Q: The target is a DUF4031 domain-containing protein, with this sequence: MIYVDVLMDHGWKMRGHRVKNCHMFCDGDLEELHLFAESIGMKRSWFQNKRVPHYDLREVRRNDAVLKGAKELTRKEAVAIWKKLYPKVK

The starting design is an 89-residue minibinder: MEEKRKEFKKFLKKAEEKGAEAYVEELENGYAAIILRFSEETKDLLQLAYELADWLEDEFDADVHIIIDEEDKLYAIIIDKEYAEELLN

In silico complex, binder last:
Amino acid sequence: MIYVDVLMDHGWKMRGHRVKNCHMFCDGDLEELHLFAESIGMKRSWFQNKRVPHYDLREVRRNDAVLKGAKELTRKEAVAIWKKLYPKVK
Amino acid sequence: MEEKRKEFKKFLKKAEEKGAEAYVEELENGYAAIILRFSEETKDLLQLAYELADWLEDEFDADVHIIIDEEDKLYAIIIDKEYAEELLN
């Protein structure tokens, strides 16, 4: 399953417009995530292989992801999945 | 504290060695942006931006966001304003 969480506003502006972003991640194979990301126009190089492997999406890409079947999560739901899938790693 | 500032300055110097202009800008909502502005995007510079973000997450135990702006040719690494102040002061 591909997930997207809540758009966050950090105060950054691009060409006079406020930019919001969210995380896109999965609970399955990362290759599934990469193929999904490519299908909505993301570049593979934008993948962040951190403790929670993910892509950062802006609003337009998030809308595309939802239209293609990504599941929308509240922040609480996203944190619960993160803790289950990616326990704290040192 | 001085160790963090030294390491942060090393990241900015590395970015400048790769052809970027590096600086910090205060944002609204209690955030700041570390900006890496470039004339030509390179894999090395993007990798450095990710390394800097990862280092910041570890140093401050914080969630750090990267905005890639291909049109304006910059990366903006978003952190809490108070953390930026620690790195600059």

What does the site look like?

A: It consists mostly of target loops, which offer aromatic H10 and W12, polar N21 and Q48, acidic D9, and basic residues such as R15, K50 and R58. A helix contributes W46, and a strand H23. All structures and effects on binding here are computed rather than measured, reflecting a prediction of how well the interface fits.

Q: How does Y31F+A33S+E70D+I78V fare?

A: It ranks lower than the start. It alters side chains in strands 2 and 4 and shortens a loop acid. Neither design can be placed reliably on the target, so contacts cannot explain the difference.

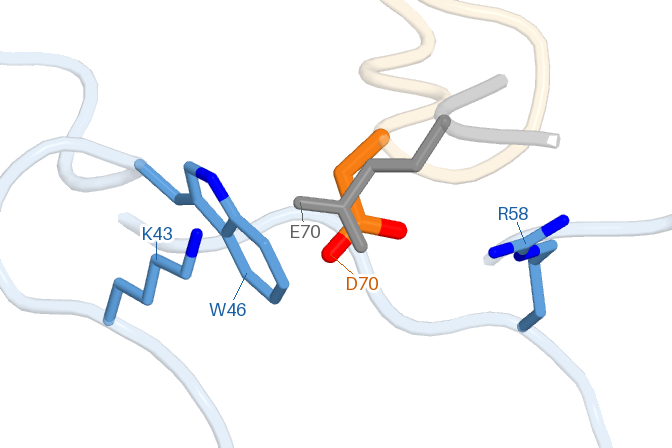
Binder E70D is shown with target K43, W46 and R58, with the old side chain gray, the new one orange and target residues blue. These views use one predicted model apiece and draw its polar contacts as dashes; the text follows the consensus of the predictions, so the two can differ.

Q: What about A53S+D54S, in helix 2?

A: The pair is predicted to boost binding and becomes the running best. A defined binding mode emerges, with binder S53 hydrogen-bonding to target K50 and S54 grazing it. That bond may help, but the two serines are not assessed separately.

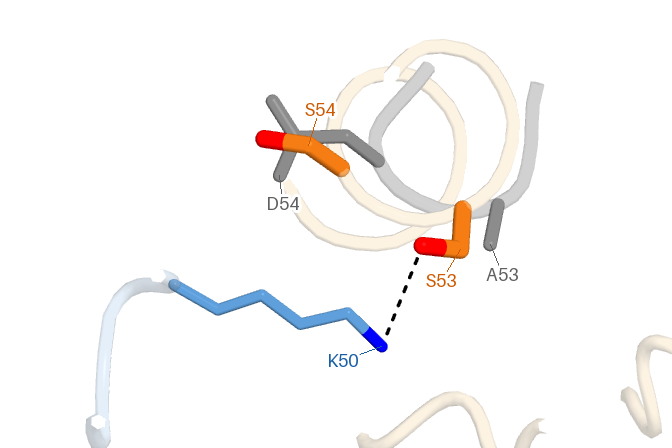
Binder A53S+D54S appears with target K50.

Q: And I35T+A76R?

A: This candidate underperforms in silico. Binder I35 and A76, in strands 2 and 4, both rest against target W12, and afterward the placement is uncertain. Polar threonine and bulky, charged arginine probably suit that spot beside the indole ring less well.

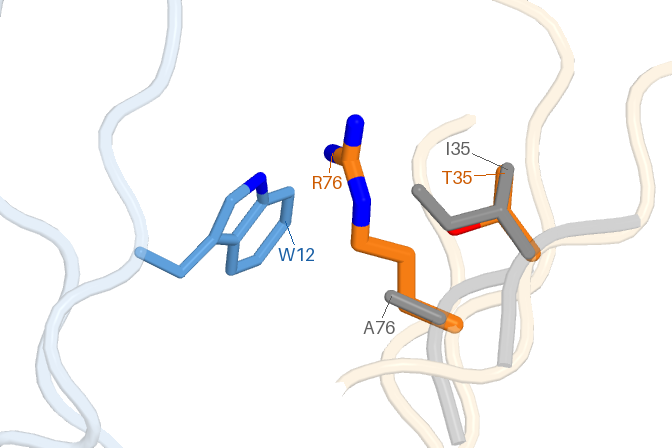
Binder I35T+A76R is drawn with target W12.

Q: What does E57Y+D58Y+D61Y+D63A do?

A: It is predicted to be harmful, leaving no dependable complex. Helix 2 and the following loop give up four acids, including E57 and D61, which form salt bridges with target K50 and R51. Lost charge pairing is a plausible cause.

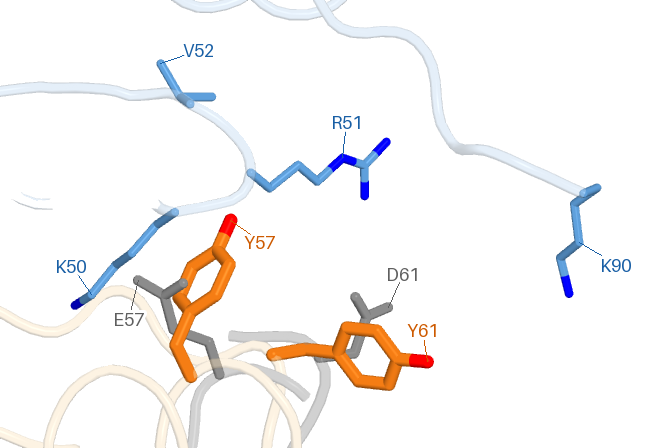
Binder E57Y+D61Y is shown with target K50, R51, V52 and K90.

Q: How about D69E+A76P?

A: It is predicted to be tolerated, ranking about level, and is not kept. In strand 3, the longer acid trades target M14 and R15 for R58 and R61, while proline still touches target W12. Elsewhere, binder E28 gains a salt bridge to target K13 and binder E71 loses one to R15, so the changes may cancel.

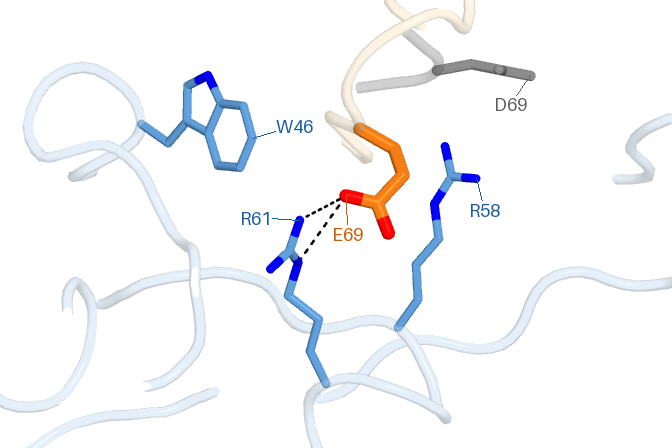
Binder D69E appears with target W46, R58 and R61, with the old binder overlaid on the new pose.

Q: What happens with E28K+D72E?

A: Predicted binding diminishes, and the binder's position becomes unclear. These loop acids pair with target R18 and R15, respectively. Lysine could repel R18, while the longer glutamate may fit R15 less well.

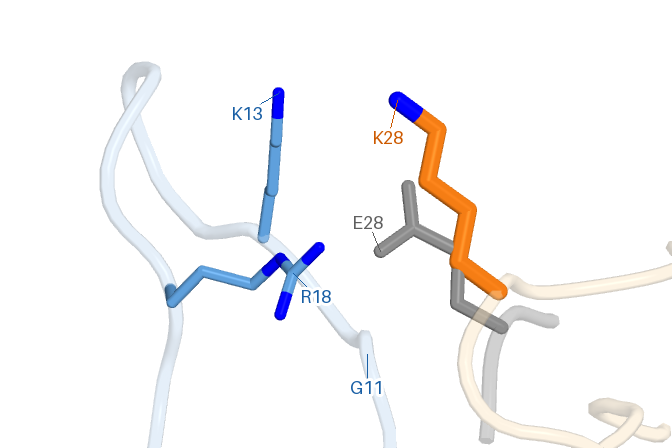
Binder E28K is drawn with target G11, K13 and R18.

Q: And N29K+A33V+H65N+I66L?

A: It outperforms the running best in silico, and all four substitutions carry forward. Binder loop residue 29 swaps a hydrogen bond to the backbone of target D9 for a salt bridge with its side chain, though it sits near positive R18. In strand 3, N65 hydrogen-bonds to target N21 and H23, where histidine bonds only to H23, and the backbone bond of residue 66 moves from target D56 to Q48. Binder V33 only brushes target W12, which alanine contacts more fully. The new polar pairings may explain the gain, but none is isolated.

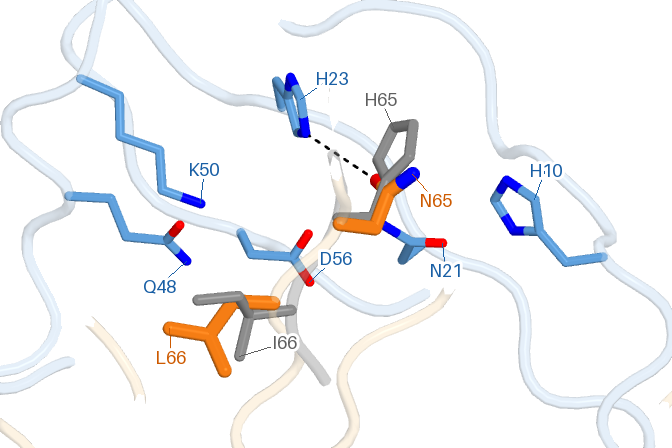
Binder H65N+I66L is shown with target H10, N21, H23, Q48, K50 and D56.

Q: Where does K29D+L46E rank?

A: Far lower, with no credible docking. Aspartate replaces the lysine paired with target D9, inviting repulsion. Glutamate puts a charge where the helix 2 leucine leans on target S45. Either could contribute.

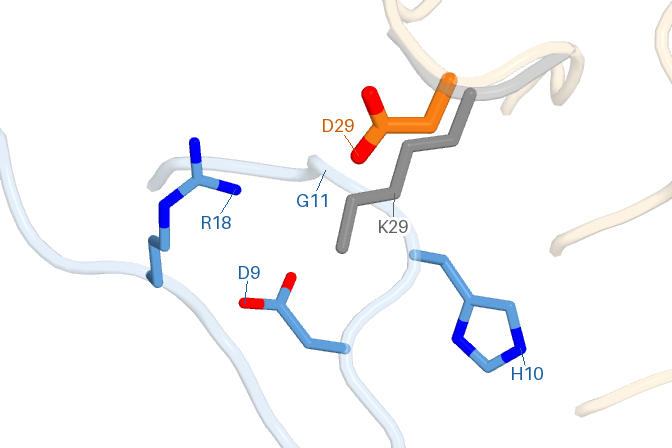
Binder K29D appears with target D9, H10, G11 and R18.

Q: What about E57K+E71D?

A: It is predicted to be very damaging, and the complex is no longer well defined. Binder E57 pairs with target K50, so reversing its charge likely turns attraction into repulsion. Shortening binder E71 may also strain its salt bridge with target R15.

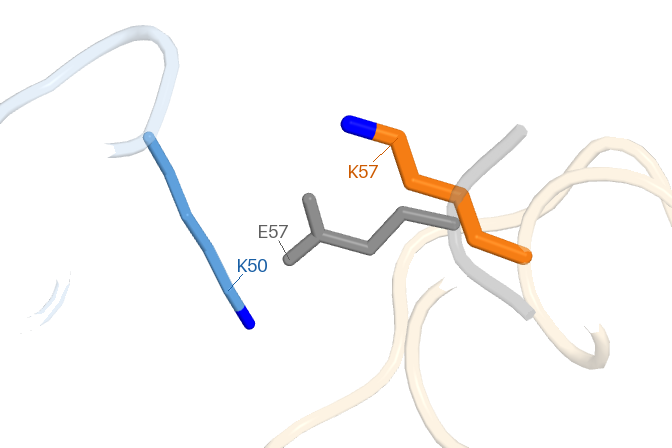
Binder E57K is drawn with target K50.

Q: How does Y31H+N65S compare?

A: It ranks lower. Binder H31 still lies against target H10 and adds a hydrogen bond to its backbone. However, the shorter S65 bonds to target N21 alone, and losing H23 may outweigh that addition.

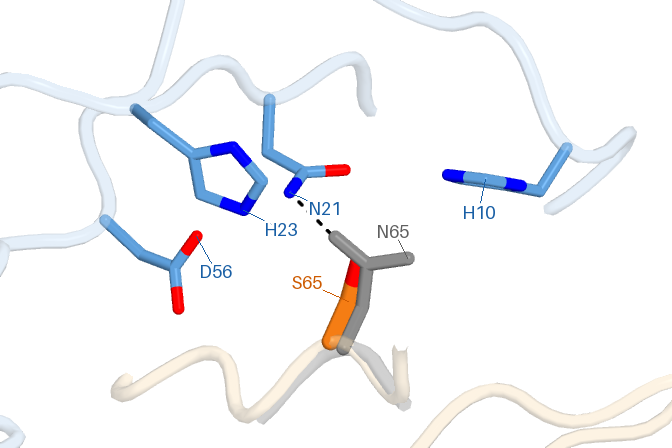
Binder N65S is shown with target H10, N21, H23 and D56.

Q: And K29V+Y31H+L46W+L66N?

A: The set is predicted to diminish binding. Valine gives up the salt bridge to target D9, and tryptophan loses the contact with target S45. Binder H31 and N66 hydrogen-bond to target H10 and Q48, but the backbone bond between binder V64 and target K50 disappears. The losses apparently dominate.

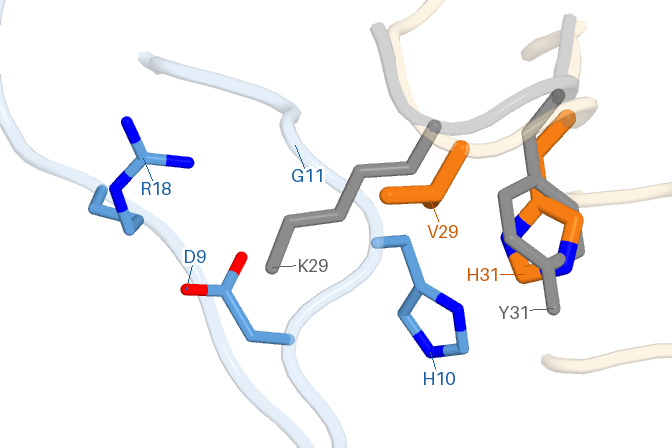
Binder K29V+Y31H appears with target D9, H10, G11 and R18.

Q: What comes of L27N+E57D+I67Y+E70F?

A: It underperforms badly in silico, with no trustworthy placement. It disturbs several contacts at once: binder L27 and I67 with target W12, E57 with target K50, and E70 with target W46 and R61. Crowding by tyrosine or weaker charge pairing could be responsible.

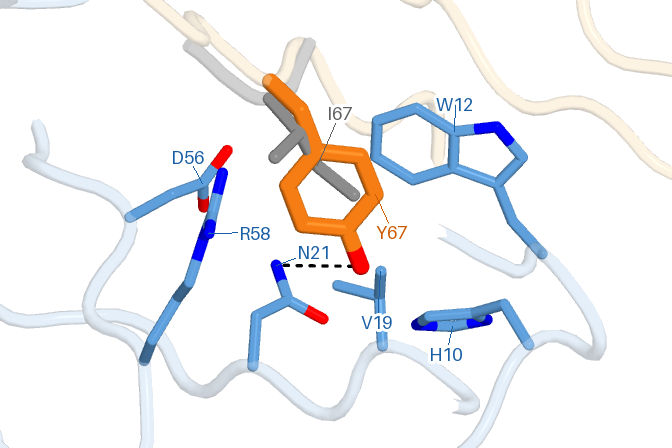
Binder I67Y is drawn with target H10, W12, V19, N21, D56 and R58.

Q: How about V33I+Y50K?

A: This pair is predicted to be advantageous and becomes the running best. The larger I33 settles against target W12, which valine only skims. In helix 2, tyrosine's contacts with target Q48, N49 and K50 give way to hydrogen bonds from lysine to the backbone of target S45 and F47. Binder E70 also gains a salt bridge to target K43, while E71 loses its own to target R15. Fuller packing and lysine's ability to donate hydrogen bonds may both help.

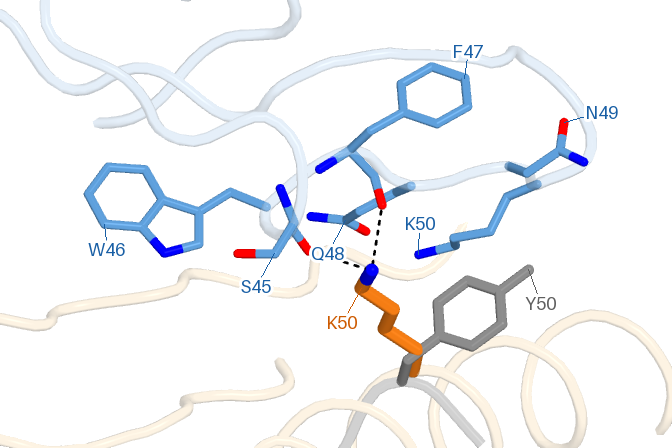
Binder Y50K is shown with target S45, W46, F47, Q48, N49 and K50.

Q: What does I68P+E70F do?

A: It is predicted to diminish binding sharply. Binder residue 68 loses its contact with target W46, and proline, lacking a backbone NH, may distort strand 3. Phenylalanine still meets W46 but cannot keep the salt bridge to target K43.

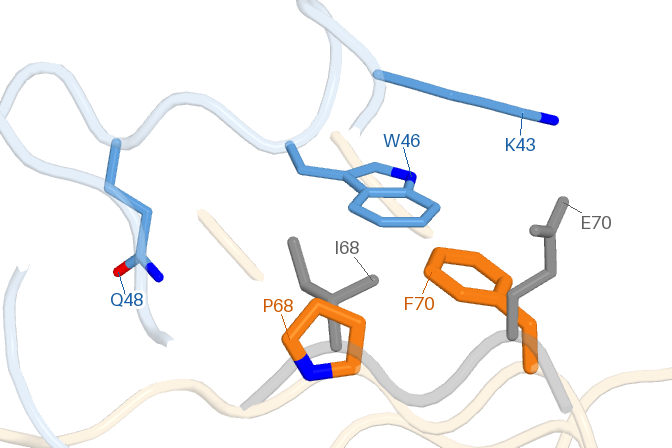
Binder I68P+E70F appears with target K43, W46 and Q48.

Q: And K18L+L27T?

A: It ranks higher, and both substitutions are kept. In strand 1, threonine preserves leucine's contacts with target H10, G11 and W12 and adds a hydrogen bond to the H10 backbone. Binder E70 also gains one to target W46. Residue 18, in binder helix 1, has no stable target contact in either form, so threonine offers the more direct explanation, though an indirect role for K18L remains possible.

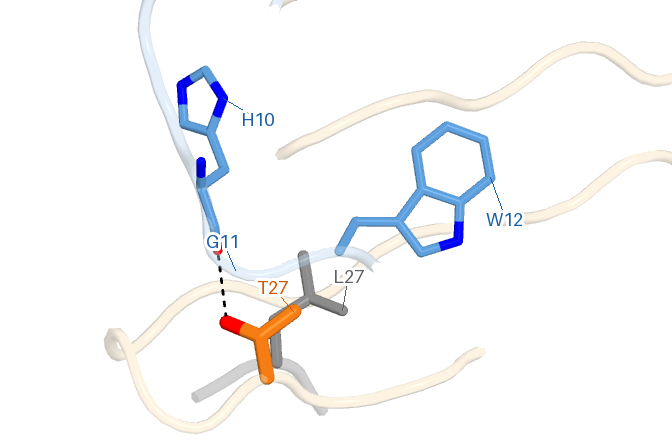
Binder L27T is drawn with target H10, G11 and W12.

Q: How does L36F+T42S fare?

A: It underperforms in silico. Neither position, in strand 2 and a loop, consistently touches the target before or after, so their contacts do not explain this. Binder I35 loses contact with target W12, perhaps reflecting a shift in the fold.

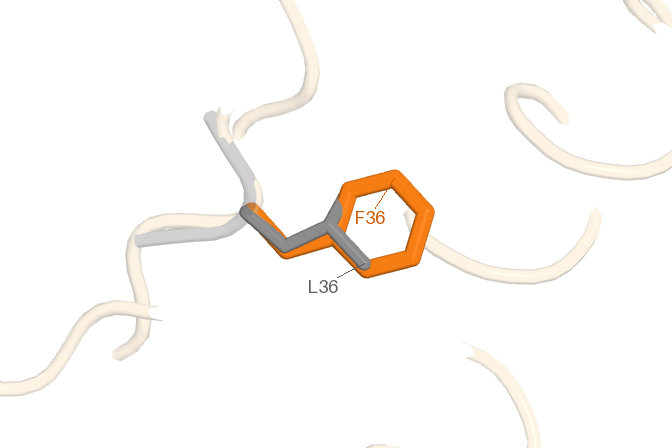
Binder L36F is shown with no target residue near enough to draw.

Q: What about E25N+I35V+D61S+L66D?

A: It is predicted to be very harmful. Binder residues 25 and 35 loosen their contact with target W12, and serine forfeits the salt bridge to target R51. Binder D66 gains a salt bridge to target K50, but the backbone bonds from positions 64 and 66 to target K50 and Q48 vanish. A new charge pair seems unable to offset those losses.

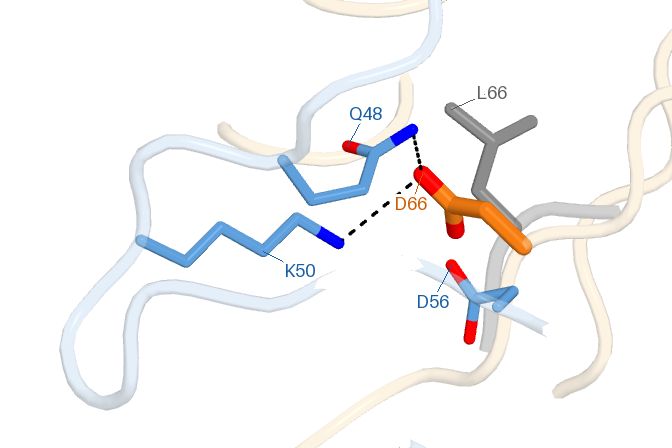
Binder L66D appears with target Q48, K50 and D56.

Q: Which design is best overall?

A: The one carrying K18L+L27T+N29K+A33I+Y50K+A53S+D54S+H65N+I66L. It ranks far higher than the start and has a confidently predicted interface. Its sequence is: MEEKRKEFKKFLKKAEELGAEAYVEETEKGYAIIILRFSEETKDLLQLAKELSSWLEDEFDADVNLIIDEEDKLYAIIIDKEYAEELLN

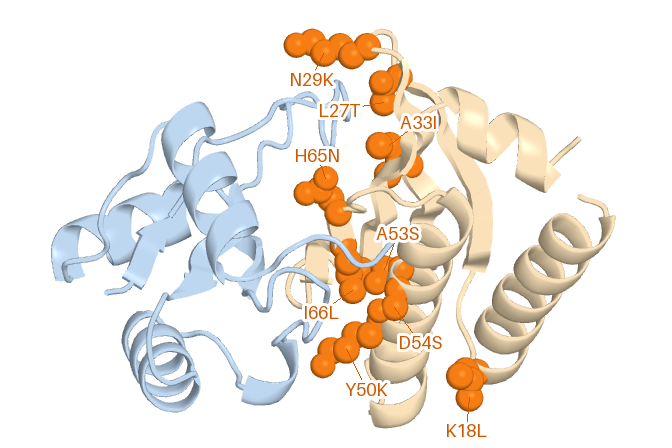
The whole final complex shows the target in pale blue and the binder in pale orange, with side chains that differ from the start as orange spheres.

Q: What does this target want from a binder?

A: The predictions favor a nonpolar surface for target W12, built from binder I33, I35, I67, L74 and A76, with I68 against target W46. They favor hydrogen-bonding side chains at binder T27, K50 and N65, reaching the target backbone or N21 and H23, alongside backbone bonds from binder V64 and L66. They also favor complementary charges: binder K29 for target D9, and acids at 28, 57, 61, 69, 70 and 72 for target R18, K50, R51, R58, K43 and R15, respectively.

They disfavor reversing or removing those charges, putting polar groups at 35 and 76, placing proline at 68, and replacing the leucines at 46 and 66 with acids. Since every candidate combines substitutions, each single-position preference remains an inference.